Scientist: The target is a WXG100 family type VII secretion target from Verrucomicrobiota, and the binder is an antibody Fv.

Target: MSLNSTRTRLTALTKQLSIRWNETREHWQDAKAADFEKRYLQELFSRVNTAAASIETLDQALTKIRRDCE

Starting design: VH: EVQLVQSGAEVKKPGESLKISCKGSGYTSDHLYIGWVRQMPGKGLEWMGIIRPARSNTRYSPSFQGQVTISADKSITTAYLQWSSLKASDTAMYYCARHNGNDLAMFAHWGQGTLVTVSS VL: DIVMTQTPLSSPVTLGQPASISCRSSQSSQSFKDILYLYWLQQRPGQPPRLLIYEDSNRASGVPDRFSGSGAGTDFTLKISRVEAEDVGVYYCMQSTYRSSTFGGGTKVEIK

A model of the two together, with the target as the first chain:
Amino acid sequence: MSLNSTRTRLTALTKQLSIRWNETREHWQDAKAADFEKRYLQELFSRVNTAAASIETLDQALTKIRRDCE
Amino acid sequence: EVQLVQSGAEVKKPGESLKISCKGSGYTSDHLYIGWVRQMPGKGLEWMGIIRPARSNTRYSPSFQGQVTISADKSITTAYLQWSSLKASDTAMYYCARHNGNDLAMFAHWGQGTLVTVSS
Amino acid sequence: DIVMTQTPLSSPVTLGQPASISCRSSQSSQSFKDILYLYWLQQRPGQPPRLLIYEDSNRASGVPDRFSGSGAGTDFTLKISRVEAEDVGVYYCMQSTYRSSTFGGGTKVEIK
Repeated sequence: MSLNSTRTRLTALTKQLSIRWNETREHWQDAKAADFEKRYLQELFSRVNTAAASIETLDQALTKIRRDCE
Repeated sequence: EVQLVQSGAEVKKPGESLKISCKGSGYTSDHLYIGWVRQMPGKGLEWMGIIRPARSNTRYSPSFQGQVTISADKSITTAYLQWSSLKASDTAMYYCARHNGNDLAMFAHWGQGTLVTVSS
Repeated sequence: DIVMTQTPLSSPVTLGQPASISCRSSQSSQSFKDILYLYWLQQRPGQPPRLLIYEDSNRASGVPDRFSGSGAGTDFTLKISRVEAEDVGVYYCMQSTYRSSTFGGGTKVEIK
């Protein structure tokens, strides 16, 4: 599995989770739902974005190394 | 294979009511969504709104809120788009589109379109 | 509301040559509940729209690999590596949240 494929899958799974959470929030609207979203899901989103950016940077670096070593 | 079949073309006068339909095959799921899109003659696509038929949960574009009614009958997998009083500016092609919320390919399936002509 | 700006408005292309279409969104994803993804649609003359690309870069089923999507944040590109006669039509970007969608103004691709 390539680094770009891994990055794409990570962002896709996060979108799927976000859609499901939005469906859940239509019927679970109390303070506990809001707290869960803020404490766990927003933090997950932040960490996924950081990981995706790091994977992209690493992929670019490896591509440059491969090209320089031809 | 998913197919969406829309009701036939309509010729109407201003002030008349109208209800057009979009019937799907090959489906039913709590996570099914059906959206409506307007295309005025020679113009681009405009998103009108979306319904989750299993929950009768409807969302409208701000431009269409209060202008149309989107509804569904989940027992026959049909969604509806309704006007209480048509205007000449409602002349357009209307498409429905469907996706399963378990799938990220939104608007993957389209109906053939319903041409609505409103003229004096 | 999100505003989607497409360029160019018209893209006449020589058969077999590449085409490139840009789409700019007025905003990017704000939070976990407001994640925005970009979609590309094709509308051939006299036909309903057809999904080409979903979630920025994924080709829909049955879409040839000469179509590719790229971009992130607010700037996105659809590329056709070698334009064929069947590619004539209008191409739309669309950005969606869970609750709403917005189309770009469209780009007409035609053979010159």

How do they fit together?

Colleague: All structures and binding outcomes here are computed, not measured. H: and L: mark the binder's heavy and light chains, target residues have no prefix, and numbering is sequential along each chain.

The site is helical. L:Phe32 lies against Leu17, Ser18, Trp21, Leu41 and Phe45, while L:Ile35, L:Tyr37 and H:Leu104 gather around Lys15. The heavy-chain loops meet a polar stretch of Arg20, Glu23, Glu26 and His27, whose two glutamates L:Tyr98 also reaches.

Scientist: L:Asp56 has no steady contact with the target. What does L:Asp56→Glu do?

Colleague: It is predicted to strengthen binding. The glutamate forms a salt bridge with Lys15, probably because its extra methylene brings the charge within reach. This mutant becomes the incumbent, the best design so far and the basis for further replacements.

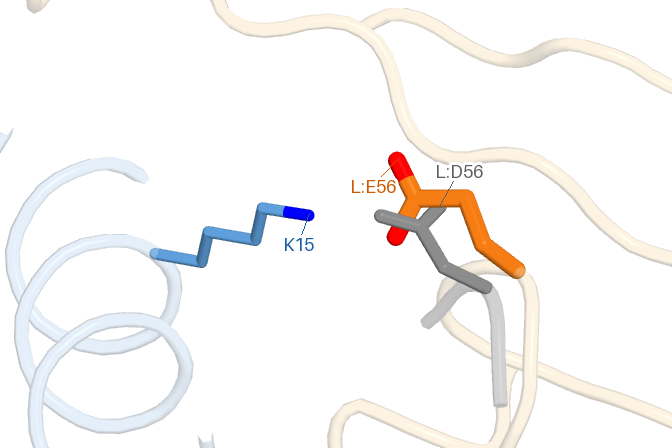
L:Asp56→Glu beside Lys15, with the old side chain gray, the new one orange and the target's residues blue. These views use one predicted model apiece and draw its polar contacts as dashes; the discussion ignores those that don't recur across predictions.

Scientist: H:Asn102 hydrogen-bonds to Arg20. What about H:Asn102→Trp?

Colleague: Predicted binding is unchanged, so the incumbent stays. Tryptophan rests against Arg20 and Glu23 and hydrogen-bonds to the latter, while H:Tyr33 switches its hydrogen bond from Glu23 to Glu26. The gains and losses seem to cancel.

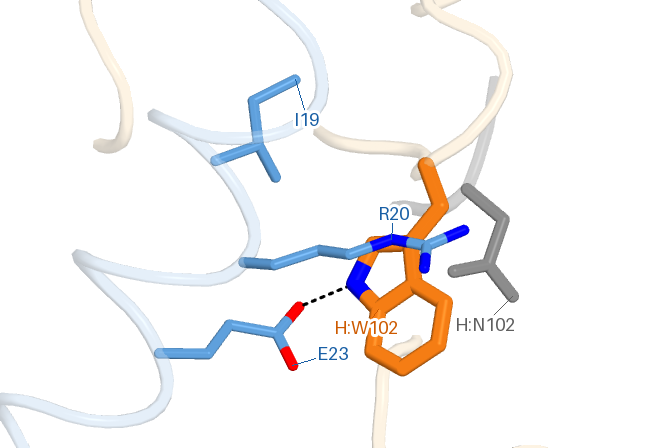
H:Asn102→Trp with Ile19, Arg20 and Glu23.

Scientist: L:Lys33 touches Glu37 and has a backbone hydrogen bond with Asn22. How does L:Lys33→Ser fare?

Colleague: Computed binding stays about level, and serine is not adopted. The backbone bond survives, and serine hydrogen-bonds to Glu37, suggesting that lysine's length and charge are dispensable.

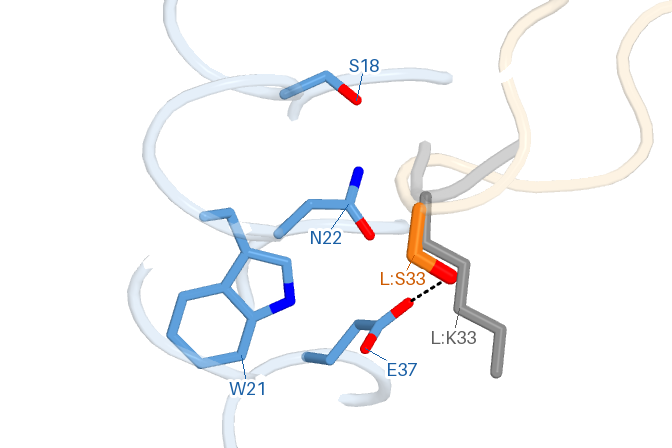
L:Lys33→Ser with Ser18, Trp21, Asn22 and Glu37.

Scientist: And L:Tyr37→Phe? The tyrosine contacts Lys15 and Ile19 and hydrogen-bonds to the Lys15 backbone.

Colleague: Predicted binding is essentially unchanged, and tyrosine stays. Phenylalanine loses the hydrogen bond but keeps both packing contacts, so the hydroxyl apparently adds little.

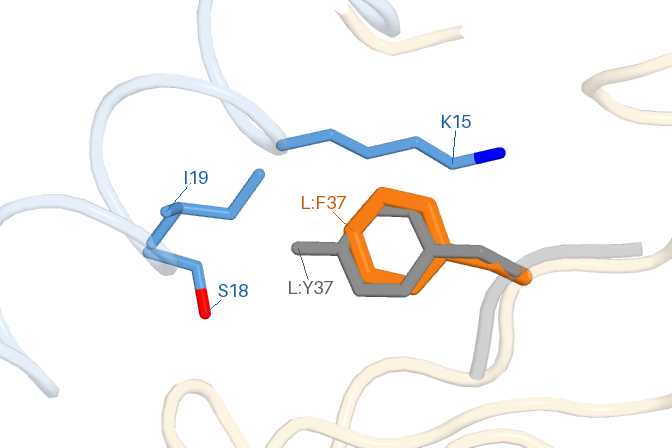
L:Tyr37→Phe with Lys15, Ser18 and Ile19.

Scientist: Take L:Phe32→Leu with L:Glu55→Asp. The phenylalanine occupies the patch around Trp21 and Phe45, with backbone hydrogen bonds to Ser18 and Gln42. The glutamate leans on Lys15.

Colleague: This mutant is predicted to bind far worse and is dropped. It cannot be placed reliably on the target, so there are no new contacts to read. Leucine may cover the hydrophobic patch less well than a flat ring, but the shorter acid could contribute too.

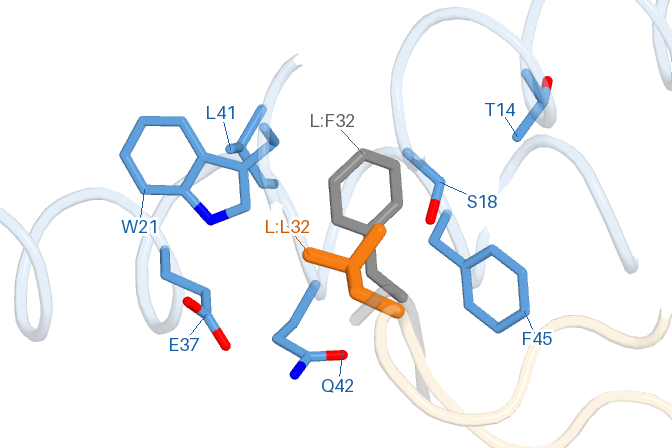
L:Phe32→Leu with target residues including Trp21, Leu41 and Phe45.

Scientist: What about L:Ser31→Ala with L:Phe32→His? The serine only grazes Gln42 and Phe45, at the edge of the phenylalanine's patch.

Colleague: Computed binding goes down sharply, and neither is kept. No dependable binding arrangement emerges. Histidine is aromatic but smaller and more polar, which plausibly suits this patch poorly, although its effect is not separated from alanine's.

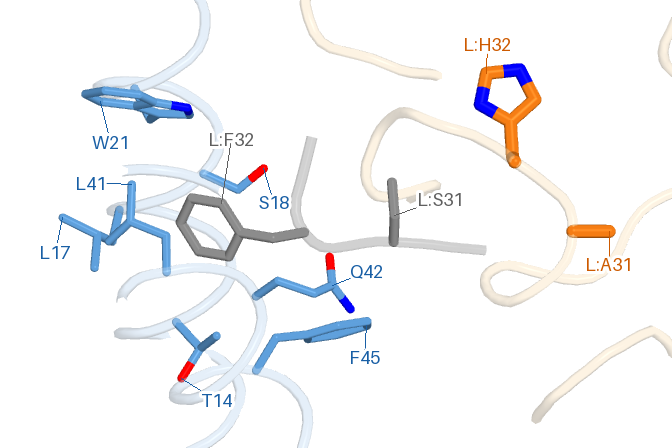
L:Ser31→Ala and L:Phe32→His laid onto the incumbent's pose, near Trp21, Gln42 and Phe45.

Scientist: H:Arg52 lies against Glu23 and forms a salt bridge with Glu26. What happens with H:Arg52→Tyr?

Colleague: It is predicted to weaken binding greatly, so arginine stays. The mutant's position on the target is uncertain, but the likely cost is trading a flexible positive side chain for a neutral ring beside two acids.

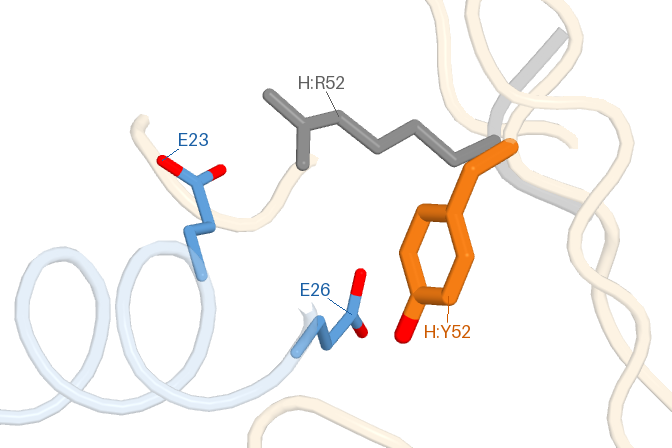
H:Arg52→Tyr laid onto the incumbent's pose, beside Glu23 and Glu26.

Scientist: Suppose H:Arg55→Ile accompanies L:Phe32→His. In the incumbent, that arginine just brushes His27, while the phenylalanine covers the hydrophobic patch.

Colleague: Predicted binding is greatly reduced, with no trustworthy placement, and the incumbent stands. Both mutants with histidine here fare badly, which casts suspicion on it without clearing isoleucine.

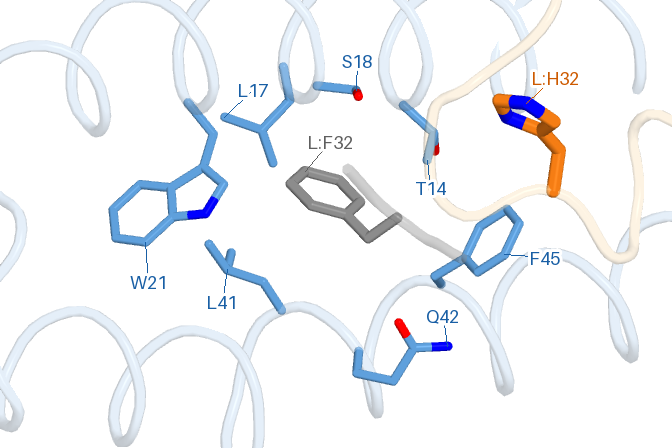
L:Phe32→His laid onto the incumbent's pose, near Leu17, Trp21, Leu41 and Phe45.

Scientist: And H:His31→Tyr with H:Arg55→Leu? The histidine touches and hydrogen-bonds to Glu23, and the arginine has that glancing contact with His27.

Colleague: This pair is predicted to bind far worse and is set aside. The modelled complex is too uncertain for contacts to explain why, and either replacement could be responsible.

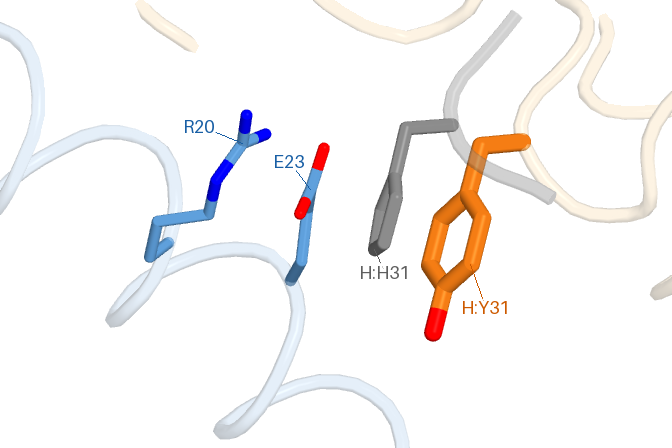
H:His31→Tyr with Arg20 and Glu23.

Scientist: Consider L:Glu55→Ile with L:Tyr98→Ser. The glutamate touches Lys15. The tyrosine spans Ile19, Asn22, Glu23 and Glu26, hydrogen-bonding to the last.

Colleague: Computed binding goes down, so neither carries forward. Isoleucine meets Ala12, Lys15 and Gln16, but serine makes no lasting contact. The binder shifts, and several heavy-chain contacts with Glu23 disappear. Losing the broad tyrosine ring may outweigh the new packing, though the two effects are entangled.

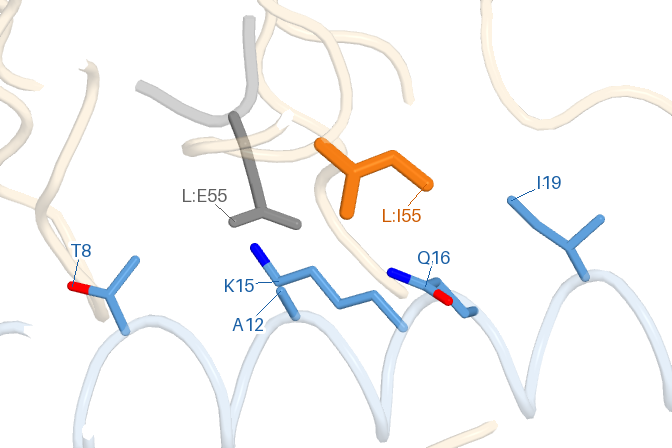
L:Glu55→Ile with target residues including Ala12, Lys15 and Gln16.

Scientist: What of L:Lys33→Thr with L:Tyr98→His? The lysine contacts Asn22 and Glu37, and the tyrosine reaches from Ile19 to Glu26.

Colleague: Together they are predicted to weaken binding, and the incumbent remains. Threonine touches Glu37 without the backbone bond to Asn22, and histidine contacts only Asn22. Reduced coverage at the tyrosine's position is again a plausible cause.

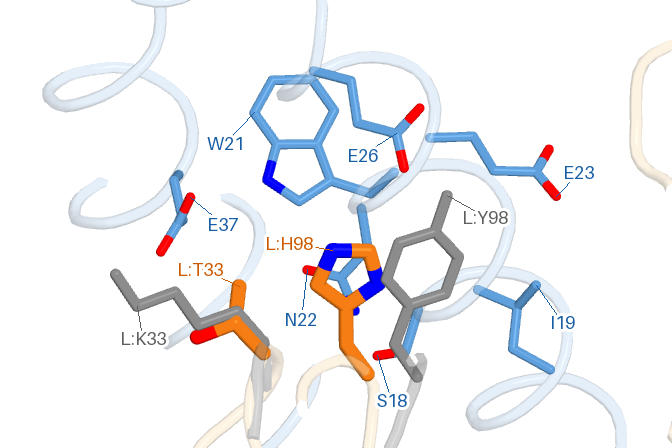
L:Lys33→Thr and L:Tyr98→His with target residues including Asn22, Glu26 and Glu37.

Scientist: How about H:His31→Arg with L:Glu55→Asn? The histidine hydrogen-bonds to Glu23, and the glutamate rests against Lys15.

Colleague: Predicted binding is improved, making this the incumbent. Arginine forms a salt bridge with Glu23, although it also lies against the similarly charged Arg20. Asparagine hydrogen-bonds to Lys15, and H:Asn57 gains packing against Glu26. The new polar pairings probably outweigh the repulsion, but neither replacement can take sole credit.

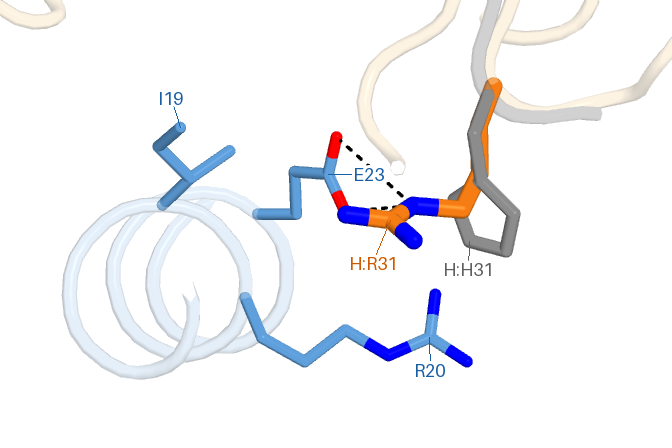
H:His31→Arg with Ile19, Arg20 and Glu23.

Scientist: Now H:Tyr33→Lys with L:Lys33→Thr. The tyrosine touches and hydrogen-bonds to Glu23, and the light-chain lysine has its backbone bond to Asn22.

Colleague: Computed binding goes up, and both join the incumbent. H:Lys33 forms a salt bridge with Glu23, while L:Thr33 keeps the Asn22 bond and touches Glu37. Nearby, H:Asp103 gains contact with Ile19 and a salt bridge with Arg20. Better charge pairing is a reasonable explanation. Threonine appears in both a losing and a winning pair, so its own contribution is unclear.

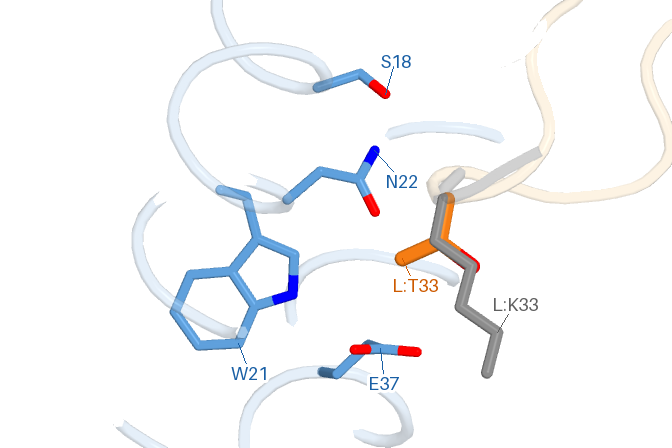
L:Lys33→Thr with Ser18, Trp21, Asn22 and Glu37.

Scientist: What does L:Phe32→Ser do alone? The ring still sits among Leu17, Ser18, Trp21, Leu41 and Phe45.

Colleague: The mutant is predicted to bind worse, so phenylalanine stays. Serine merely skims Gln42 and Phe45, and new contacts from L:Thr33 to Ser18, Glu37 and Gln42 apparently cannot compensate. This supports a role for the ring's hydrophobic packing. The drop is smaller than for the paired replacements of this residue, but those start from a different incumbent.

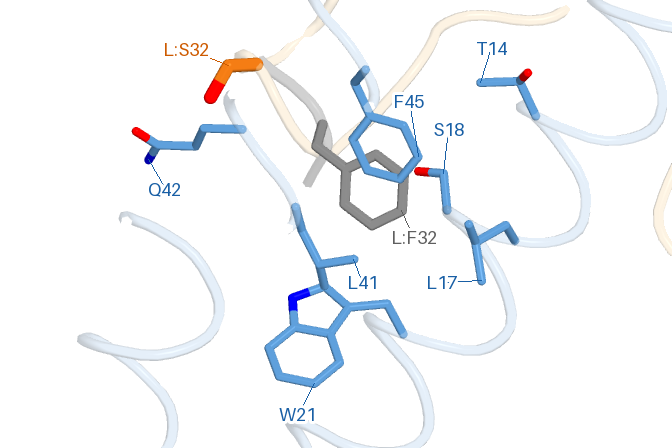
L:Phe32→Ser with target residues including Trp21, Gln42 and Phe45.

Scientist: And H:Arg31→Gln with H:Asn102→Asp? The arginine pairs with Glu23 beside Arg20, and the asparagine now hardly reaches Gln16.

Colleague: Predicted binding is reduced, and the incumbent holds. Both new residues engage Arg20, glutamine through a hydrogen bond and aspartate through a salt bridge. The lost bridge to Glu23 may be worth more, or the added acid may be unfavorable next to H:Asp103.

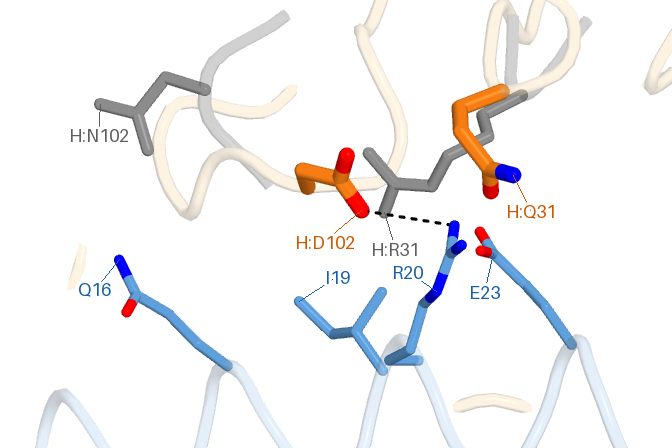
H:Arg31→Gln and H:Asn102→Asp with Gln16, Ile19, Arg20 and Glu23.

Scientist: Which design comes out best overall?

Colleague: The one carrying H:His31→Arg, H:Tyr33→Lys, L:Lys33→Thr, L:Glu55→Asn and L:Asp56→Glu. It is predicted to bind far better than the starting design, with moderate confidence in the modelled interface.

Final design: VH: EVQLVQSGAEVKKPGESLKISCKGSGYTSDRLKIGWVRQMPGKGLEWMGIIRPARSNTRYSPSFQGQVTISADKSITTAYLQWSSLKASDTAMYYCARHNGNDLAMFAHWGQGTLVTVSS VL: DIVMTQTPLSSPVTLGQPASISCRSSQSSQSFTDILYLYWLQQRPGQPPRLLIYNESNRASGVPDRFSGSGAGTDFTLKISRVEAEDVGVYYCMQSTYRSSTFGGGTKVEIK

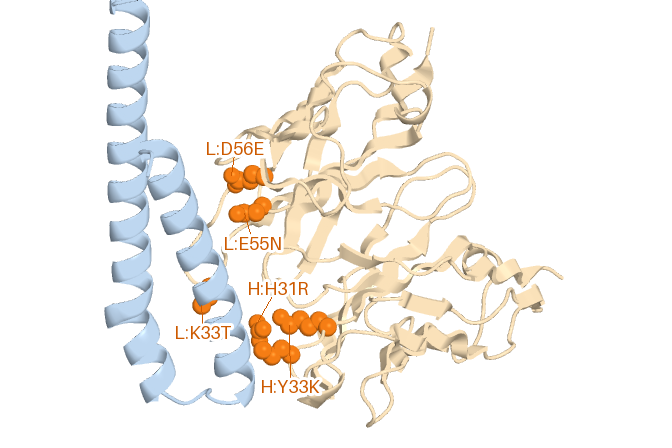
The whole final complex, with the target pale blue, the binder pale orange and side chains that differ from the start as orange spheres.

Scientist: So what does this target want from a binder?

Colleague: The predictions favor a large hydrophobic ring, L:Phe32, on the patch formed by Leu17, Trp21, Leu41 and Phe45. Facing Glu23 and Glu26, they favor long positive side chains, most clearly H:Arg52. Support for H:Arg31 and H:Lys33 comes only from paired replacements, as does support for the broad, hydrogen-bonding ring of L:Tyr98. At Lys15, they favor an acid with enough reach, L:Glu56, perhaps helped by a hydrogen bond from L:Asn55.

They tolerate some variation at L:Thr33, L:Tyr37 and H:Asn102. They disfavor smaller or more polar substitutes for L:Phe32 and a neutral ring in place of H:Arg52. They also suggest caution about shrinking L:Tyr98, removing the charge of H:Arg31 or making H:Arg55 hydrophobic, since each occurs only in pairs with weaker predicted binding.